User: A tryptophan on a helix of my target, a DUF2625 domain-containing protein from Eubacteriales, lies against a leucine from a nanobody's CDR3.

Target: MKSEMLLKELNIKENVWFFKDTDNKIIEDFKNKYDMFKDKFFYDQFINSGGFIVDNWIRIYGCGILNVVEKNILYNKDNYVDILIGEDILGGLFALKNEYVYYYAPDSNEWENLEIYYTQFLNWILNSPDNVNKFYQYFRWNNWKKDCKNIKITEGILFYPLLQFEYDIEKRSKKVISIDELIRLNLRL

Starting nanobody: DVQLVESGGGLVQPGGSLRLSCAASGRPLSDFIMGWFRQAPGKAREFVVAISRGGRTKDAVSLEGRFTISRDNAKNTVYLQINSLRPEDTAVYYCASSENLLFKYVGPEDFYDYWGQGTLVTVSS

The two are predicted to dock like this:
């Protein structure tokens, strides 16, 4: 199992909520849809993981409660990316396309190539909190860690004014809504 | 963490060309988005051009394409080619690097983590 060391690390990290349980139906659907990736590290990880959450902010999908198959059916209908691999509480999306990690930014409503591979992305989200803070520097407010502890795995945060508009993040109003509602909002033209 | 040293500045005539270098040490440049800024006497430091890890570029629209950034990761060096030099290009030119992944944010100075000391370019007849 290529992902064995990662799964052990996820199980012991204090800032990670790891969902060990997988669903055999989801695994079967995943294998049928993504067979072309069967030799990739992320494939092995996803079939052996229900997903995980870092700092109550970034959620990485799997074949369980953070259901990678369902998210891709709902939000990658045009197959613009190869596979959606995660989300954040802003309703941003992470994906793989041509082996690079892409981010769908809720402030610009477009995909950006981050020009890193999946394993570099994992190292970034798990081991580089200062760089993750820099990535989100315009969207994380002073009290974000405390506020995010109470957000359910099915929820995200909608800001007003919307993130497309320049505004002080500390002065924006915040509303907890369904993460699926937020993602649908961000994907609309 | 990474040290950046600019070189290649000097006195040039209007209409000339100049190539600046930014040598990095301590870490590979492939880890970074790289940018060039400049500061004319008495002015705020301004964005000139940036290059992503994968070679995409973004420049300040007002500079009319006269500034071209390139990177040579094998030499751990970033270059700024300045063509059709004008007296208003007289400035201290700075190389900067960022660990951020979001290339769309390359304009503001607070995007960059590490800065060189600068190299002076003087354009005078």
């Amino acid at each position: 199992m290529k992902s064995e060391m990662l799964l052990k690390e996820l199980n012991i990290k204090e800032n990670v909520w790891f969902f060990k349980d997988t669903d055999n139906k989801i695994i079967e659907d995943f294998k049928n849809k993504y067979d072309m990736f069967k030799d990739k590290f992320f494939y092995d990880q996803f079939i052996n993981s229900g997903g995980f959450i870092v700092d109550n902010w970034i959620r990485i999908y799997g074949c369980g409660i953070l259901n990678v198959v369902e998210k891709n059916i709902l939000y990658n209908k045009d197959n613009y990316v190869d596979i959606l691999i995660g989300e954040d509480i802003l309703g941003g999306l992470f994906a793989l396309k041509n082996e690079y990690v892409y981010y769908y930014a809720p402030d610009s409503n477009e995909w950006e190539n981050l020009e890193i591979y999946y394993t570099q992305f994992l190292n970034w989200i798990l081991n580089s909190p200062d760089n993750v803070n820099k990535f989100y520097q315009y969207f994380r407010w002073n009290n974000w860690k405390k506020d995010c502890k109470n957000i359910k795995i099915t929820e995200g945060i909608l800001f007003y004014p919307l993130l497309q508009f320049e505004y002080d993040i500390e002065k924006r109003s915040k509303k907890v809504i369904s993460i699926d509602e937020l993602i649908r909002l961000n994907l609309r033209l | 963490d990474v040290q950046l040293v600019e070189s290649g500045g000097g006195l040039v005539q209007p209409g000339g060309s100049l190539r600046l270098s930014c040598a990095a040490s301590g870490r590979p440049l492939s880890d970074f988005i790289m940018g060039w800024f400049r500061q004319a006497p008495g002015k705020a430091r301004e964005f000139v051009v940036a290059i992503s890890r994968g070679g995409r570029t973004k420049d300040a629209v007002s500079l009319e394409g006269r500034f071209t950034i390139s990177r040579d990761n094998a030499k751990n060096t970033v270059y700024l080619q300045i063509n059709s030099l004008r007296p208003e290009d007289t400035a201290v030119y700075y190389c900067a690097s960022s660990e951020n992944l979001l290339f769309k944010y390359v304009g503001p100075e607070d995007f960059y983590d590490y800065w060189g000391q600068g190299t002076l370019v003087t354009v005078s007849s």

Numbering runs sequentially along each chain, without an antibody scheme. Mutated positions are the nanobody's, and the residues they touch are the target's.

Model: All structures and binding effects here are computed, not measured. Each mutant is compared with the parent, the best design so far.

User: Take R to K at position 56 and N to S at position 100. R56 hydrogen-bonds to the N113 backbone and salt-bridges to E115; N100 lies against K134 and bonds to its backbone. Is this a stronger binder?

Model: No, it is predicted to be equivalent, so the parent stays. K56 only grazes the target, and S100 rests on K134 without the bond, suggesting the lost links are dispensable here.

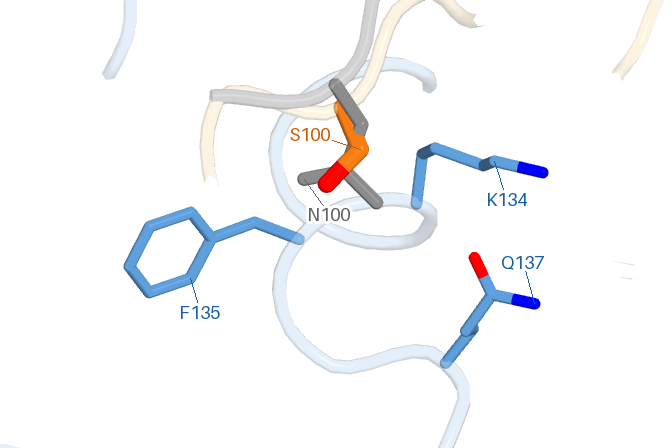
N to S at position 100 near target K134, F135 and Q137, with the old side chain gray, the new orange and target residues blue. These views use one predicted model apiece and draw its polar contacts as dashes; only those that persist from model to model count as bonds in the text.

User: Next come R to Y at position 53, Y to K at 105 and F to V at 111. The backbones of R53 and F111 bond to E115 and K134, respectively; Y105 bonds to D107 and covers Y138 and F139. Would this mutant be preferred?

Model: No, the parent is predicted to bind far better. Y53 keeps its bond, but K105 trades aromatic packing for a salt bridge to D107, and V111 hardly reaches the target. Reduced packing may contribute.

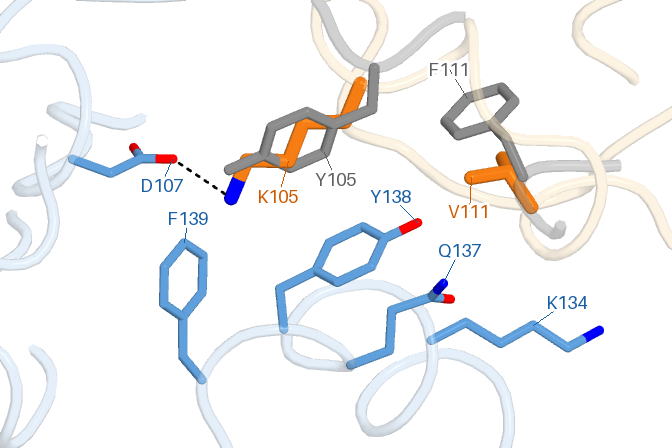
Y to K at 105 and F to V at 111, near target D107, K134 and Y138.

User: Consider G to S at position 55, Y to D at 105 and D to A at 113. G55 skims E115, Y105 touches D107, Y138 and F139, and D113 salt-bridges to K134. Is that favourable?

Model: It is predicted to be neutral, and the parent stays. S55 still skims E115, A113 loses contact, and D105 touches Y138 but brings like charge near D107. The contacts do not explain this tolerance.

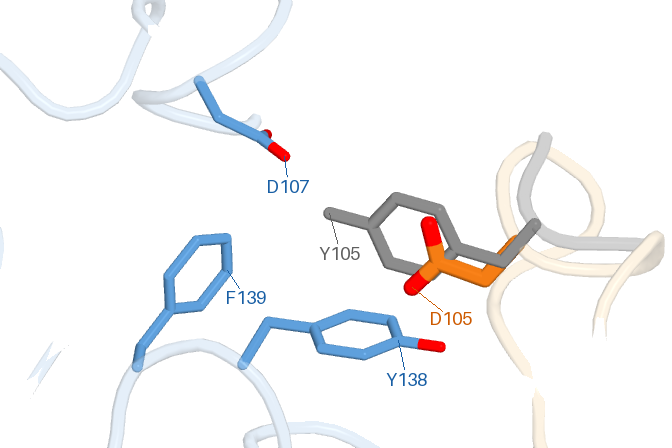
Y to D at 105, near target D107, Y138 and F139.

User: How do L to I at position 101 and D to E at 110 affect binding? L101 nestles among L114, I116, W124 and F135; D110 bonds to K134 and Y138.

Model: Predicted favourability drops sharply. I101 misses target I116, and binder E110 loses the Y138 bond. Isoleucine branches closer to the backbone and may fit this hydrophobic pocket poorly.

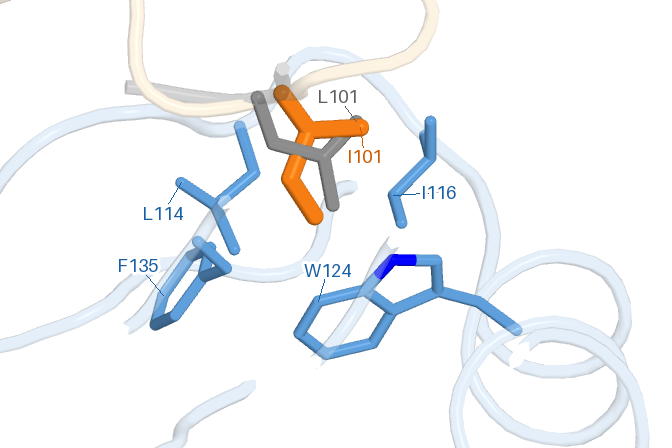
L to I at 101, among target L114, I116, W124 and F135.

User: Try N to P at position 100, L to F at 101 and K to Q at 104. N100 holds K134, L101 occupies the pocket, and K104 contacts D107, S108 and E112. Is binding stronger?

Model: No, it is predicted to be far weaker. No reliable bound arrangement emerges, so contacts cannot explain it, though proline may distort the loop.

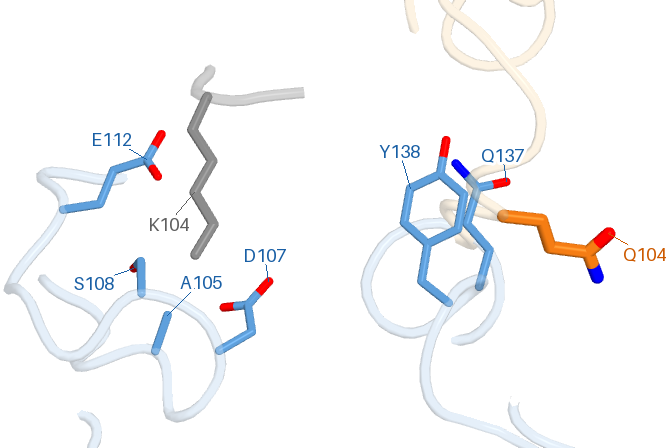
K to Q at 104, overlaid on the parent's pose near target D107, S108 and E112.

User: Now take L to R at position 102, Y to I at 105 and F to I at 111. L102 touches F135, Y105 spans D107, Y138 and F139, and F111 bonds to K134. Would this be preferred?

Model: Yes, it is predicted to bind better and becomes the parent. R102 keeps F135 and adds salt bridges to D107 and E112, while both isoleucines meet Y138. Binder K104 switches from D107 to target E110. Arginine's long stem and charged tip plausibly suit a greasy spot edged with acids, though its share is not isolated.

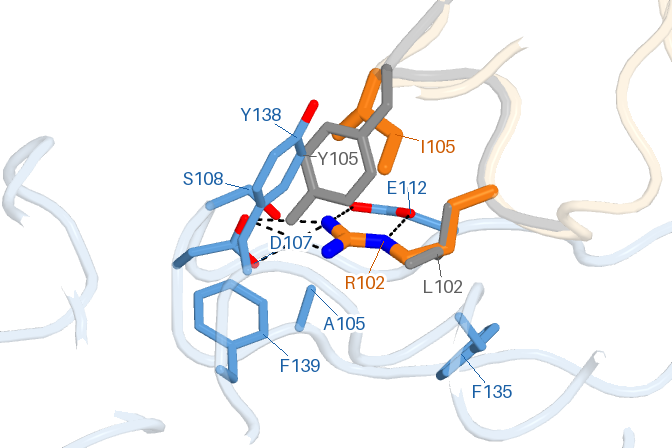
L to R at 102 and Y to I at 105, near target D107, E112, F135 and Y138.

User: Are N to W at position 100 and L to D at 101 favourable? N100 bonds to the K134 backbone, and L101 fills the pocket.

Model: No, they are predicted to be strongly unfavourable. W100 reaches W124, but D101 makes no lasting contact, probably because a charge is costly to bury there.

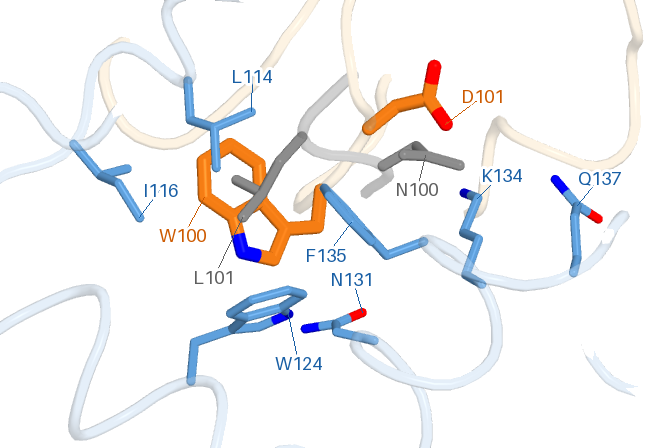
N to W at 100 and L to D at 101, near target L114, W124, K134 and F135.

User: What about N to D at position 100 and D to L at 113? Both original residues hold K134, by hydrogen bond and salt bridge respectively.

Model: Computed favourability falls steeply. D100 merely rests on K134, L113 disengages, and binder D110 loses Y138. These losses may add up, since earlier mutants tolerate losing either link to K134.

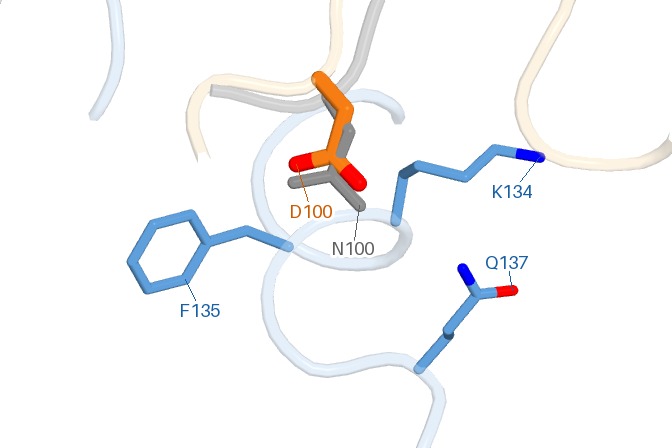
N to D at 100, near target K134, F135 and Q137.

User: Take L to F at position 101, I to M at 105 and D to Y at 113. The originals touch the pocket, Y138 and K134, respectively. Is this stronger?

Model: No, it is predicted to be weaker. F101 loses F135, M105 keeps Y138, and Y113 trades its salt bridge for bonds to D130 and N131. A rigid ring may fit the pocket less well.

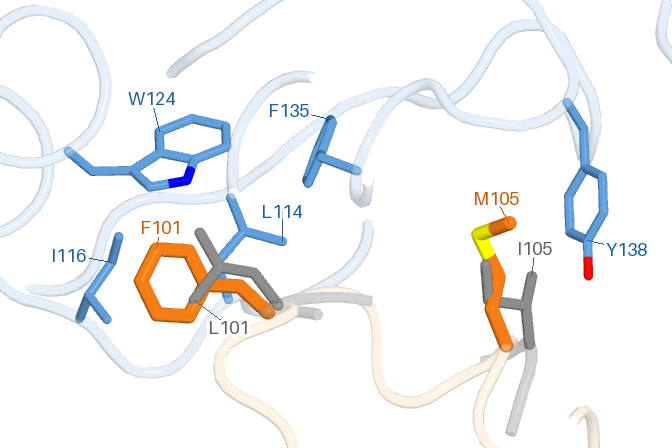
L to F at 101 and I to M at 105, near target W124, F135 and Y138.

User: Consider L to W at position 101, K to Y at 104 and P to W at 108. L101 sits in the pocket, K104 contacts target E110 and E112, and P108 brushes Y138. Would this be preferred?

Model: No, the parent is far ahead in predicted binding. Y104 meets D107, S108 and E112, and W108 meets Y138 and E166. However, W101 loses L114 and binder E99 leaves N131, suggesting tryptophan is too bulky for the pocket.

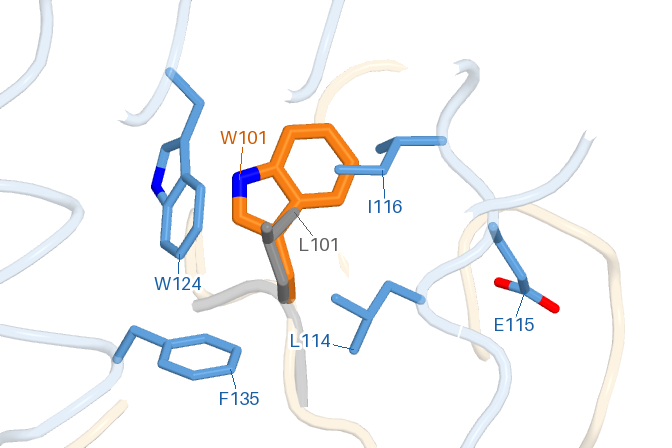
L to W at 101, near target L114, I116, W124 and F135.

User: Are S to R at position 52, R to G at 102 and I to Y at 105 favourable? S52 bonds to E115, R102 contacts D107, E112 and F135, and I105 touches Y138.

Model: No, they are predicted to be very unfavourable, with no dependable pose. Removing arginine's bridges or crowding E115 might be responsible.

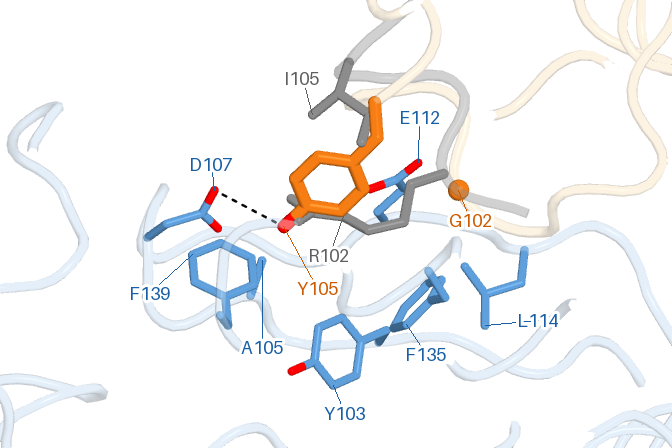
R to G at 102 and I to Y at 105, near target D107, E112 and F135.

User: How do L to I at position 29, K to Y at 104 and V to A at 106 affect binding? Only K104 has steady contacts, with target E110 and E112.

Model: Predicted favourability rises, making this the parent. Y104 gives up the salt bridge and lies against S108 and E112, perhaps benefiting from its broad ring. I29 and A106 stay off the target but could influence loop shape.

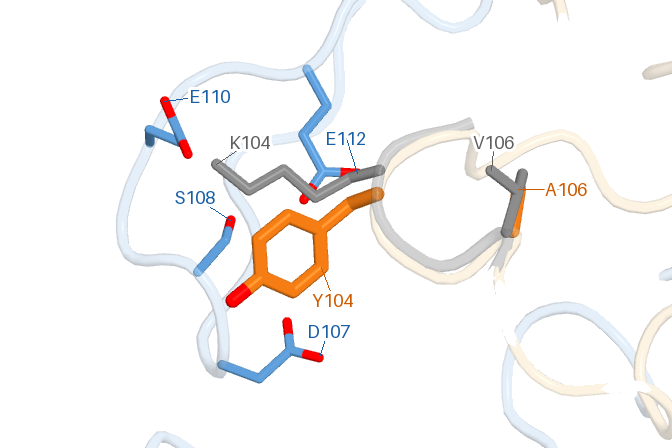
K to Y at 104 and V to A at 106, near target S108, E110 and E112.

User: Try N to R at position 100 and Y to V at 104. N100 bonds to K134, and Y104 covers S108 and E112. Is this stronger?

Model: No, it is predicted to be much weaker. R100 touches K134 and bonds to Q137, while V104 keeps E112 but loses S108. The pose shifts and binder I105 leaves Y138, so the disruption seems to spread.

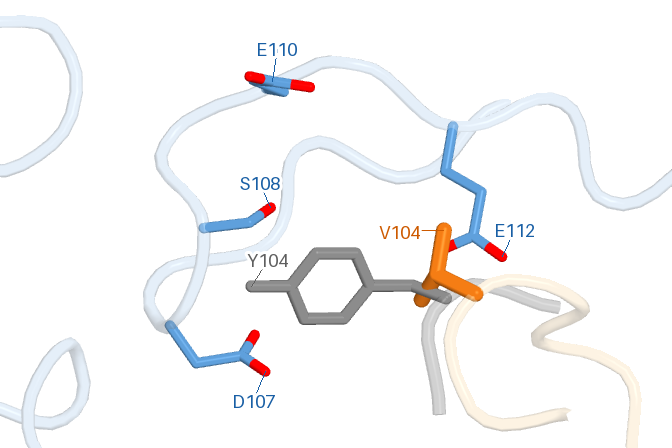
Y to V at 104, near target S108 and E112.

User: Would S to F at position 52 with E to N at 99 be preferred? S52 bonds to E115, and E99 bonds to and rests on N131.

Model: No, the models strongly favour the parent and cannot place this mutant reliably. Either polar contact could matter.

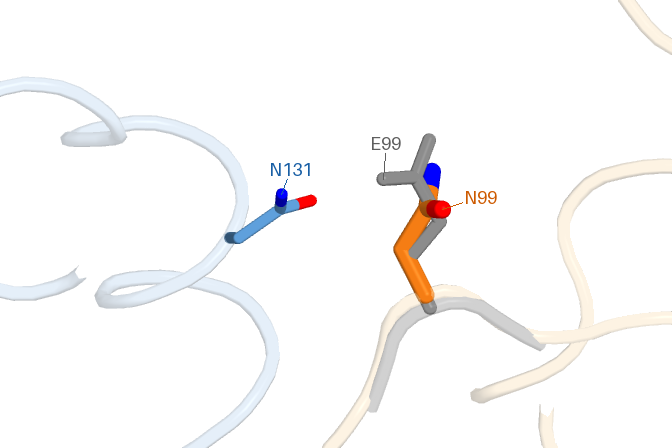
E to N at 99, near target N131.

User: Are S to A at position 52, I to W at 105 and D to E at 113 favourable? The originals contact E115, Y138 and K134, respectively.

Model: No, the prediction is unfavourable. W105 adds F139 and E113 keeps the salt bridge, but A52 cannot bond to E115. The missing hydroxyl may outweigh the extra packing.

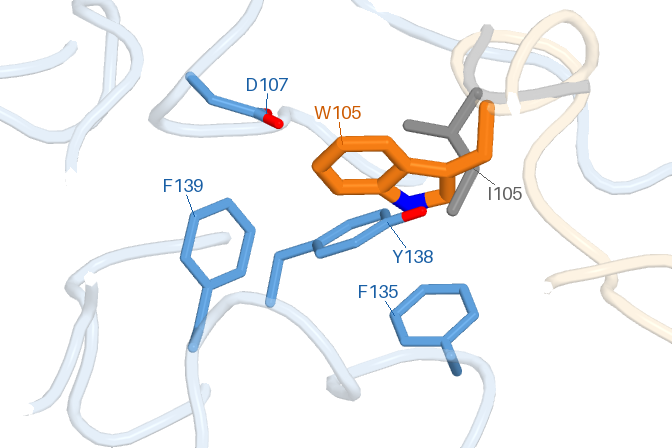
I to W at 105, near target Y138 and F139.

User: What do S to G at position 52 and R to F at 53 do? Both originals bond to E115, R53 through its backbone.

Model: Predicted favourability goes far down. F53 keeps the backbone bond, G52 loses its bond, and binder L101 slips off L114. This again points to serine's hydroxyl, although losing positive charge near E115 could also hurt.

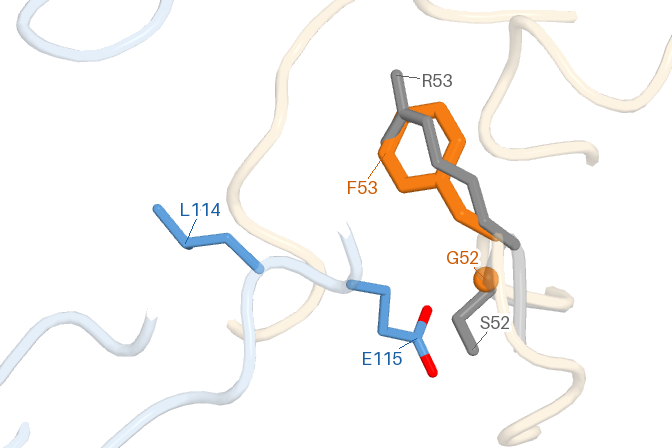
S to G at 52 and R to F at 53, near target L114 and E115.

User: Take N to S at position 100 and D to E at 110. N100 bonds to K134; D110 bonds to Q137 and Y138 and packs against the latter. Is this stronger?

Model: No, it is predicted to be weaker. S100 scarcely reaches K134. Binder E110 bonds to K134 and Y138 but loses Q137 and the packing. Since serine is tolerated earlier, the longer acid is the likelier cause.

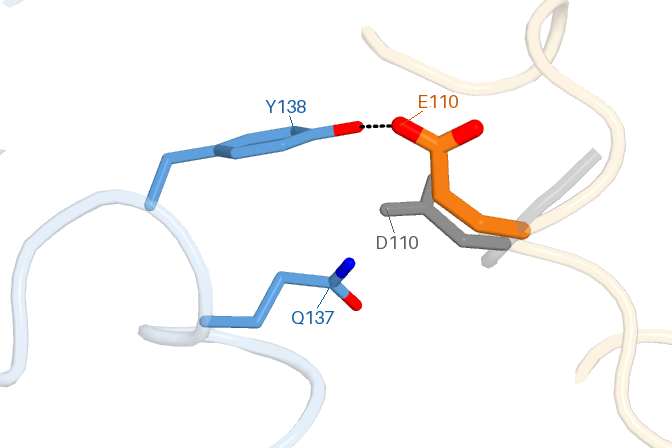
D to E at 110, near target Q137 and Y138.

User: Consider I to Y at position 105 and P to R at 108. I105 rests on Y138, which P108 only brushes. Would this be preferred?

Model: Yes, it is predicted to bind better and becomes the parent. Y105 bonds to D107 while keeping Y138, and R108 lies along Y138 and salt-bridges to E166. Both plausibly combine packing with a polar tip that reaches an acid.

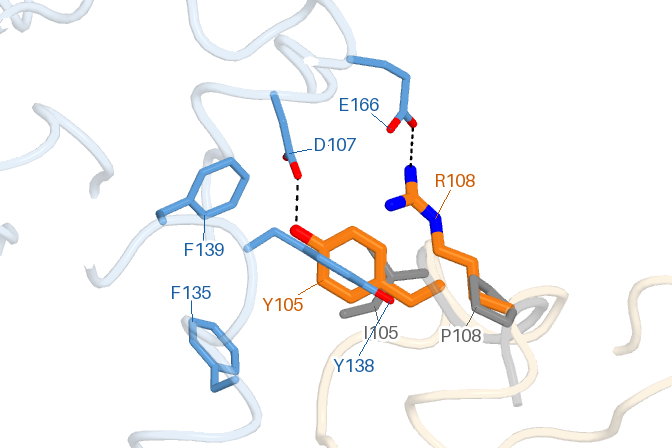
I to Y at 105 and P to R at 108, near target D107, Y138 and E166.

User: Which design is best overall?

Model: That last mutant, predicted to bind far better than the start, with a confidently modelled interface. It carries I29, R102, Y104, A106, R108 and I111, with Y105 restored.

Final nanobody: DVQLVESGGGLVQPGGSLRLSCAASGRPISDFIMGWFRQAPGKAREFVVAISRGGRTKDAVSLEGRFTISRDNAKNTVYLQINSLRPEDTAVYYCASSENLRFYYAGREDIYDYWGQGTLVTVSS

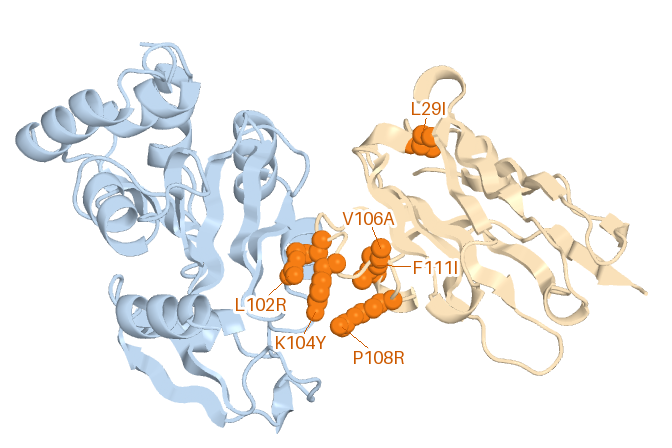
The final complex, target pale blue and binder pale orange, with side chains that differ from the start as orange spheres.

User: What does this target want from a binder?

Model: The predictions favour leucine at binder position 101 for the pocket around target W124, and a small hydroxyl at 52 for target E115. They favour arginines at 102 and 108 and tyrosines at 104 and 105, which pair packing with polar contacts around target D107, E112, Y138 and E166. Binder D110 and I111 also rest on Y138, while E99, N100 and D113 hold the helix bearing target N131 and K134.

Mutants that replace S52 or L101, lengthen D110, or put proline or bulk at 100 all fare worse in the models. Because mutations always come in groups, each single-position preference remains an inference.